# Fitting a minibinder to a PepSY-like domain

A binder that covers charged side chains must compensate for the water it strips from them. That was the problem posed by this target, a putative beta-lactamase-inhibitor-like PepSY-like domain-containing protein from Bacteroidota, whose site combines carboxylate-rich strands with basic and hydrophobic patches.

Target sequence: MKKIMLVLACVMMTIGIQAKDVVTKVTVEELPEKAQKFIKEHFQAVQVKSVMQETDEDGVIEYTVRLKDKTEIEFDMVGAWNSVLVKKSAMPRFIVPVKVQNAIDKEFANKIIKKVENDGYSFDFDFSDGTEAEINAQGDVTELEIK

Starting 73-residue minibinder: QLLLLHPHFSPRRRIRIYYRRLRRRYRRNGGGDEEDERLLAELEAILRRYRARRRRAWRELAGDDDADDDDDD

Predicted structure:
């Protein structure tokens, strides 16, 4: 019951907000320092192509960074990463906790990571072969779909 | 945990997380739940509109030199 009401509230907010969101192009220097540090630490060999900022009417900000190798990185308003999608380059090893990386090395050694999403509690991996996995911060695989 | 307790999550991110969790529940239950199918379709439509809006904004703000990004699968 409460879970359904939360989803409905989120849907209603999205319907009302989509027409009012403001999207602008910003510079790398306008990113939160945490996001700038993340890019420097994990994507230092790849130049930033452009940065897009989306601001809703409540002032909630989301940033999207595209790199010249077609990598796409999403950050929240405090600079914490939400999503990394790679196209041509390998997914950086150290964007997730060491226990999660160990689980990837152990359980998914022969698979290529295309996307990682961070929901604040766990990490969702999309692999190039269509496999999907959810791994919590302790390195436990909590969801798995193999193709 | 309750995603509404994360005030810096964008509506798009909240919808994406809810969609993923509902889809997993639906698949674990073997599919066929019409209420879940209907809600999944609604969430997919919302996410599709976000993706279309973001593609349009990216094209307008970055120009036609981003044509290579349209090769995304």
């Amino acid at each position: 019951m409460k879970k359904i009401m939360l989803v409905l509230a989120c849907v209603m907010m999205t319907i009302g907000i989509q027409a009012k969101d403001v999207v602008t192009k910003v510079t790398v220097e306008e990113l939160p320092e945490k996001a700038q540090k993340f890019i420097k630490e994990h994507f230092q060999a790849v130049q930033v192509k452009s940065v897009m900022q989306e601001t809703d009417e409540d002032g909630v900000i989301e940033y999207t960074v595209r790199l010249k190798d077609k990598t796409e990185i999403e950050f929240d308003m405090v600079g914490a990463w939400n999503s990394v999608l790679v196209k041509k380059s390998a997914m950086p090893r150290f964007i997730v906790p060491v226990k999660v990386q160990n689980a990837i090395d152990k359980e998914f050694a022969n698979k290529i990571i295309k996307k990682v999403e961070n929901d604040g509690y766990s990490f969702d991996f999309d692999f190039s072969d269509g496999t999907e996995a959810e791994i919590n911060a302790q390195g436990d695989v909590t969801e798995l779909e193999i193709k | 945990q309750l995603l509404l307790l994360h005030p810096h999550f964008s509506p798009r991110r909240r919808i994406r997380i809810y969609y993923r969790r509902l889809r997993r529940r639906y698949r674990r239950n073997g599919g066929g739940d019409e209420e879940d199918e209907r809600l999944l379709a609604e969430l997919e439509a919302i996410l599709r509109r976000y993706r279309a809006r973001r593609r349009r904004a990216w094209r307008e703000l970055a120009g036609d030199d981003d044509a290579d990004d349209d090769d995304d699968d």

Initially, arginines on the binder's first helix faced the target's acids, its second helix reached target Val23 and Met52, and its acidic tail met target Lys49 and Arg66. Each variant was made from the best design so far, the incumbent. All structures and effects on binding were computed with a model rather than measured.

## 1. R14K + D69E

R14K + D69E was favored by the calculation and became the incumbent. Binder position 14 had no lasting contact with either side chain, while position 69 exchanged salt bridges to target Lys49 and Arg66 for a faint touch on Arg66. These contacts did not explain the gain.

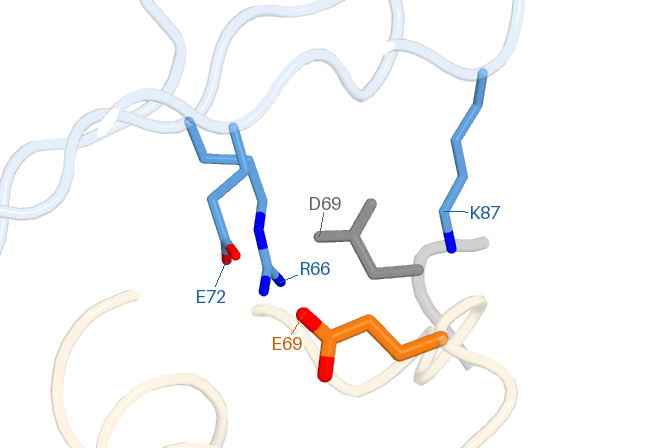
D69E near target Arg66, Glu72 and Lys87, with the old binder overlaid on the new pose (old side chain gray, new orange, target residues blue). The close-ups each come from a single predicted structure, whose polar contacts are dashed; the text goes by what most predictions agree on, which may be fewer bonds.

## 2. F9L + L61S

F9L + L61S underperformed in silico and was dropped. Binder Phe9 had rested against target Asp119, and binder Leu61 against target Val23, Thr24 and Met52. Their smaller replacements only grazed the target, and the pose shifted. Lost packing at either position was a plausible cause.

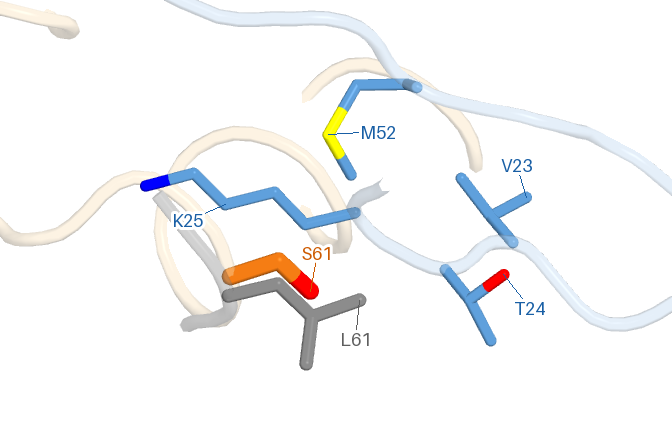
L61S beside target Val23, Thr24, Lys25 and Met52.

## 3. R13H

R13H was predicted to boost binding and was carried forward. Like arginine, histidine lay against target Asn82 and hydrogen-bonded to the backbone of target Asn118. Binder Phe9 gained packing with target Asn82 and Gly120, although binder His6 and Ser10 lost hydrogen bonds. The compact ring may have let the neighboring loop settle closer.

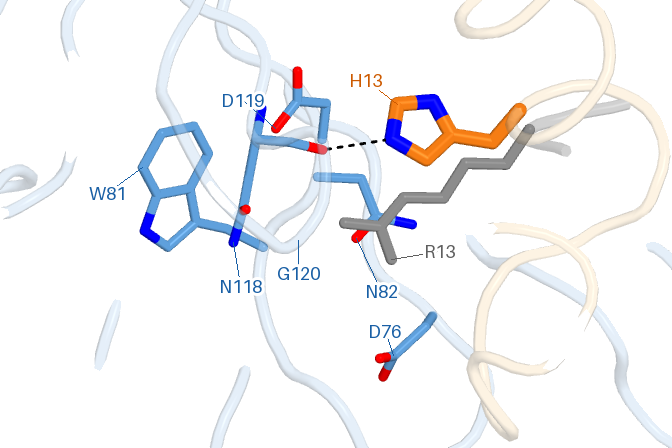
R13H among target Asn82, Asn118, Asp119 and Gly120.

## 4. H13R + I17E

The calculation strongly disfavored H13R + I17E, so the incumbent stayed. Reverting binder position 13 kept its contacts but undid the previous step. Binder Ile17 had leaned on target Asp119, whereas glutamate scarcely met it, and the pose moved. Repulsion between the carboxylates probably added to the cost of the reversion.

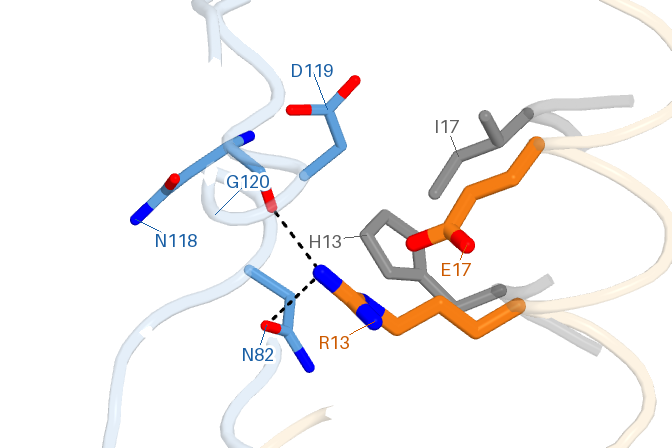
H13R + I17E with target Asn82, Asn118 and Asp119.

## 5. A57V + D64Y

A57V + D64Y was less likely to bind, by the model, and was discarded. Binder position 57 still touched target Val23, and position 64 remained unengaged. Binder Leu61 lost its contact with that valine, perhaps crowded by the branched side chain at 57, though neither mutation was tested alone.

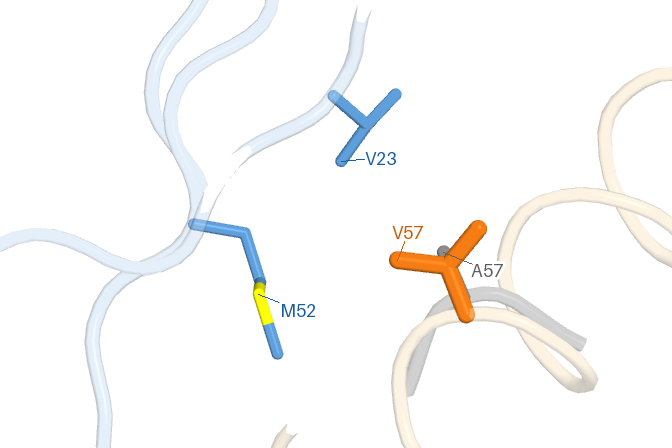
A57V next to target Val23 and Met52.

## 6. R53F

R53F left predicted binding essentially unchanged and was not kept. A salt bridge to target Glu54 gave way to ring packing against target Val23. The new hydrophobic contact, with adjustments elsewhere, may have offset the lost charge pair.

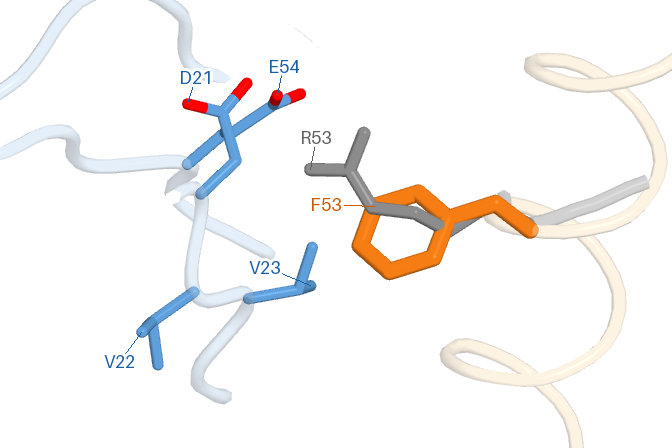
R53F near target Asp21, Val23 and Glu54.

## 7. R12M + E35D

R12M + E35D was predicted to diminish binding and was set aside. Binder Arg12 had bridged target Glu62 and Glu74, while neutral methionine lay against target Gln18 in a shifted pose. Binder position 35 also lost contact with target Met5. The missing salt bridges seemed the likelier cause, but the effects were not separated.

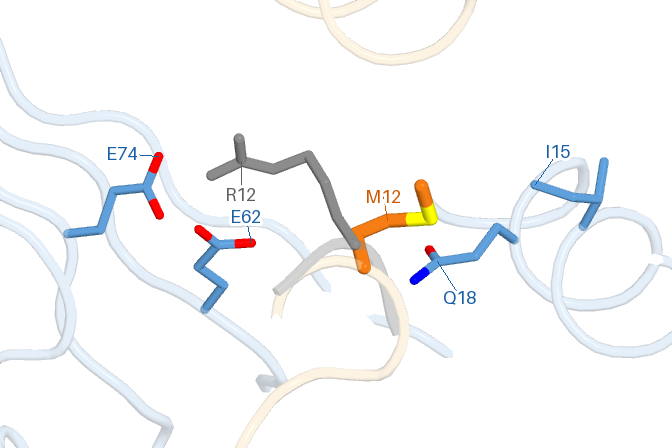
R12M with target Gln18, Glu62 and Glu74.

## 8. L2I + R24F

L2I + R24F roughly matched the incumbent in silico and did not replace it. Binder position 2 stayed free of stable contacts. Binder Arg24 had paired with target Asp124, Glu132 and Glu134; phenylalanine instead covered target Glu132, Glu143 and Leu144 as the pose shifted. Packing apparently could stand in for charge here.

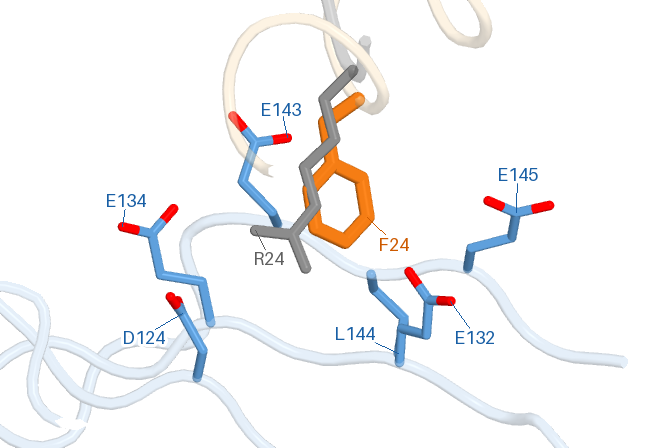
R24F amid target Asp124, Glu132, Glu143 and Leu144.

## 9. R24F + E69D

The calculation was indifferent to R24F + E69D, and the incumbent remained. Binder Phe24 repeated its packing, while the shorter acid at binder position 69 lost the incumbent's salt bridge to target Lys70. That bridge seemed to contribute little.

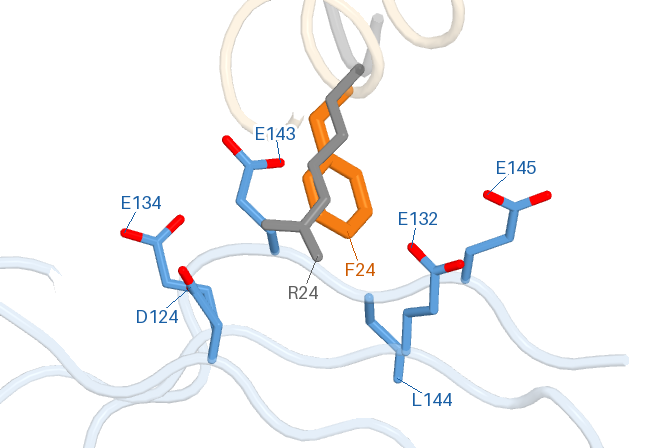
R24F facing target Glu132, Glu134, Glu143 and Leu144.

## 10. R24W + A62F

R24W + A62F outperformed the incumbent in silico and took its place. In a shifted pose, binder Trp24 gave up arginine's salt bridges but hydrogen-bonded to target Asp124 and spread over target Glu132, Ala133, Glu143, Leu144 and Glu145. Unlike phenylalanine, tryptophan offers an NH donor as well as a broad ring.

Binder Ala62 had only brushed target Ser50, whereas phenylalanine settled against target Lys25, Ser50 and Val51. Either mutation, or both, could have produced the gain.

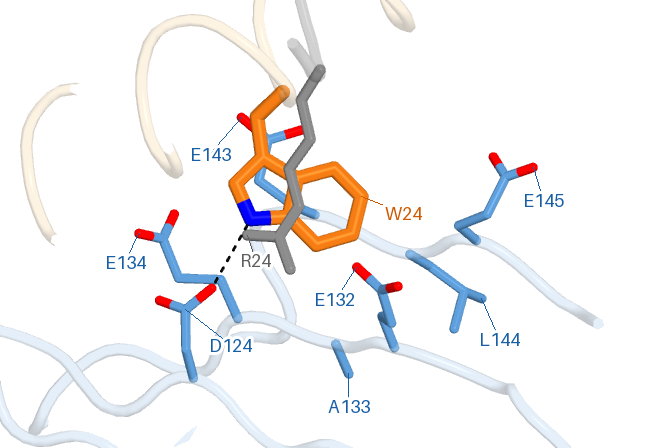
R24W with target Asp124, Glu132, Ala133 and Glu143 through Glu145.

## 11. R12P + L43I

By the model, R12P + L43I was far less likely to bind, and it was rejected. Proline removed the salt bridges to target Glu62 and Glu74, binder position 43 moved from target Met13 to Val7 and Leu8, and the pose changed. As in variant 7, the lost arginine was the main suspect; proline's rigid backbone may have compounded the damage.

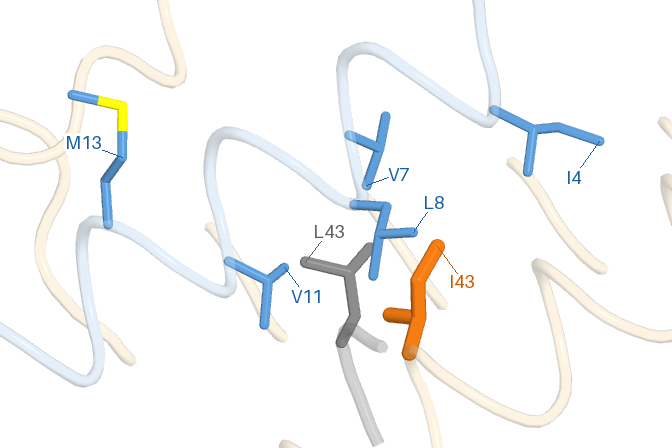
L43I near target Val7, Leu8 and Met13.

## 12. Y18E + Y50F

Y18E + Y50F made little computed difference and was not adopted. Binder Tyr18 had lain across target Met5, Leu8 and Met12, while glutamate met target Val7. Binder position 50 lost only marginal contacts with target Gly16 and Ala19. Neither tyrosine appeared essential.

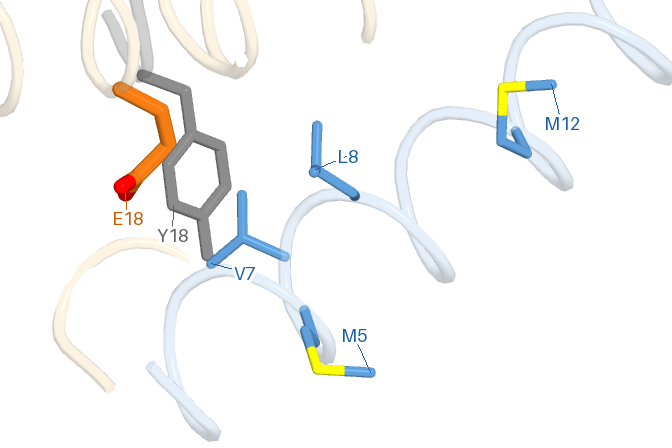
Y18E beside target Met5, Val7, Leu8 and Met12.

## 13. E69D

E69D alone was neutral in the calculation, so the incumbent stood. Glutamate had skimmed target Lys49, Lys70 and Lys87, and aspartate skimmed only the last. With such loose contacts, the acid's length apparently mattered little.

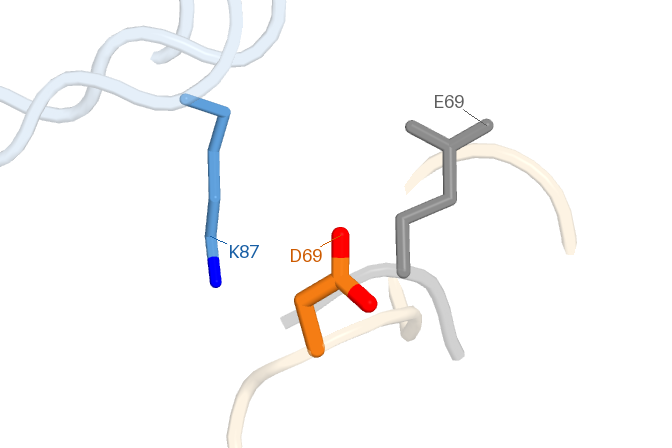
E69D near target Lys87, with the old binder overlaid on the new pose.

## 14. S10P + E69D

S10P + E69D was disfavored by the calculation and left behind. Binder position 10 lost its hydrogen bond and packing with target Glu62, although binder Asp69 formed a salt bridge to target Lys87. The pose shifted, separating binder His6 from target Tyr121. Since E69D alone was neutral, proline may have displaced the loop in this combination.

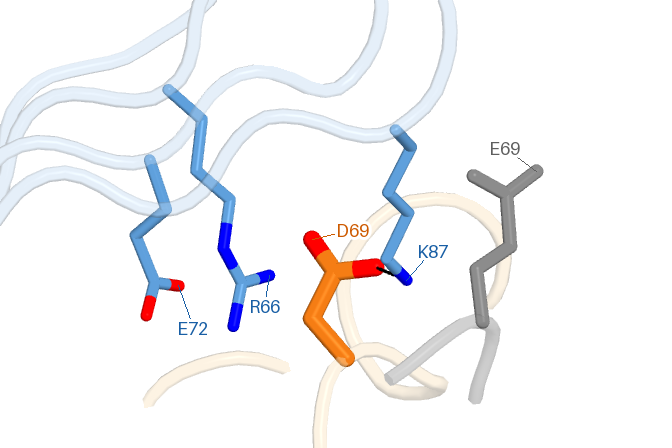
E69D with target Arg66, Glu72 and Lys87, the old binder superimposed on the new pose.

## 15. L2S + L39M

Predicted binding held level with L2S + L39M, and neither mutation was retained. Serine loosened binder position 2's contact with target Tyr121, and binder position 39 moved from target Ala9 and Met13 to Cys10. Both leucines seemed replaceable.

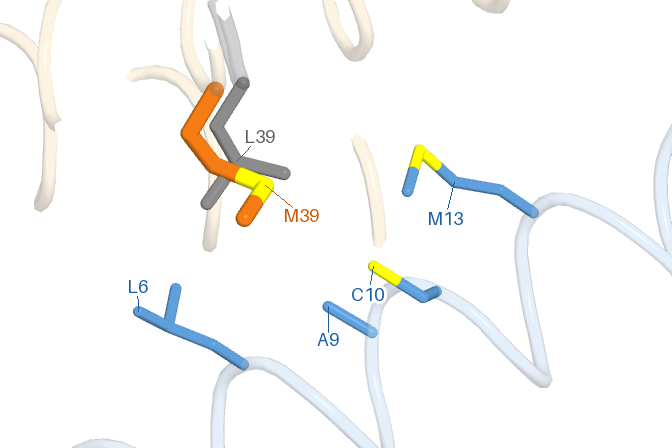
L39M alongside target Ala9, Cys10 and Met13.

## 16. S10P + P11L

S10P + P11L performed in silico about as well as the incumbent, which stayed. Binder Pro10 lost serine's hydrogen bond but remained against target Glu62, and binder Leu11 kept proline's contact with target Ile15. The hydrogen bond thus looked dispensable; variant 14 may instead have suffered from having consecutive prolines.

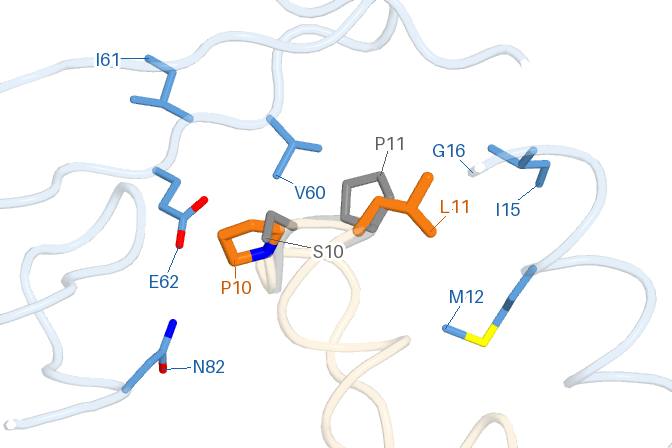
S10P + P11L near target Ile15, Ile61 and Glu62.

## What the predictions favor

The best design was variant 10, carrying R13H + R14K + R24W + A62F + D69E. It far outperformed the starting design in silico, and its interface was predicted with confidence.

Final sequence: QLLLLHPHFSPRHKIRIYYRRLRWRYRRNGGGDEEDERLLAELEAILRRYRARRRRAWRELFGDDDADEDDDD

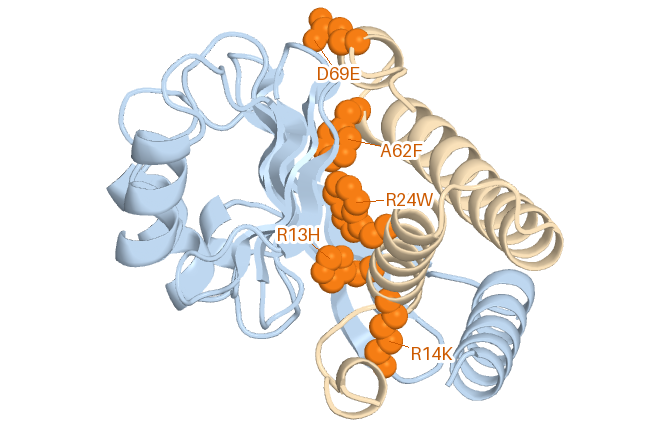
The final complex, with the target pale blue, the binder pale orange and the mutated side chains as orange spheres.

The predictions favor a first helix that answers the target's acids with arginines, notably binder Arg12 opposite target Glu62 and Glu74. Binder Arg16, Arg20 and, on the second helix, Arg54 formed similar bridges, and binder Trp58 packed around target Met52, but these were never varied.

Around those charges, the model prefers close packing. On the binder, that means histidine at 13, the only isolated gain, and tryptophan at 24 together with phenylalanine at 62. Paired mutations also suggest keeping large hydrophobic side chains at 9, 17 and 61, whereas positions 2, 18, 39, 50 and 53 tolerated the replacements tried.

The binder changes to avoid, all inferred from paired mutations, are an acid at 17 beside target Asp119, loss of the charge at 12, smaller side chains at 9 and 61, valine at 57 with tyrosine at 64, and adjacent prolines at 10 and 11.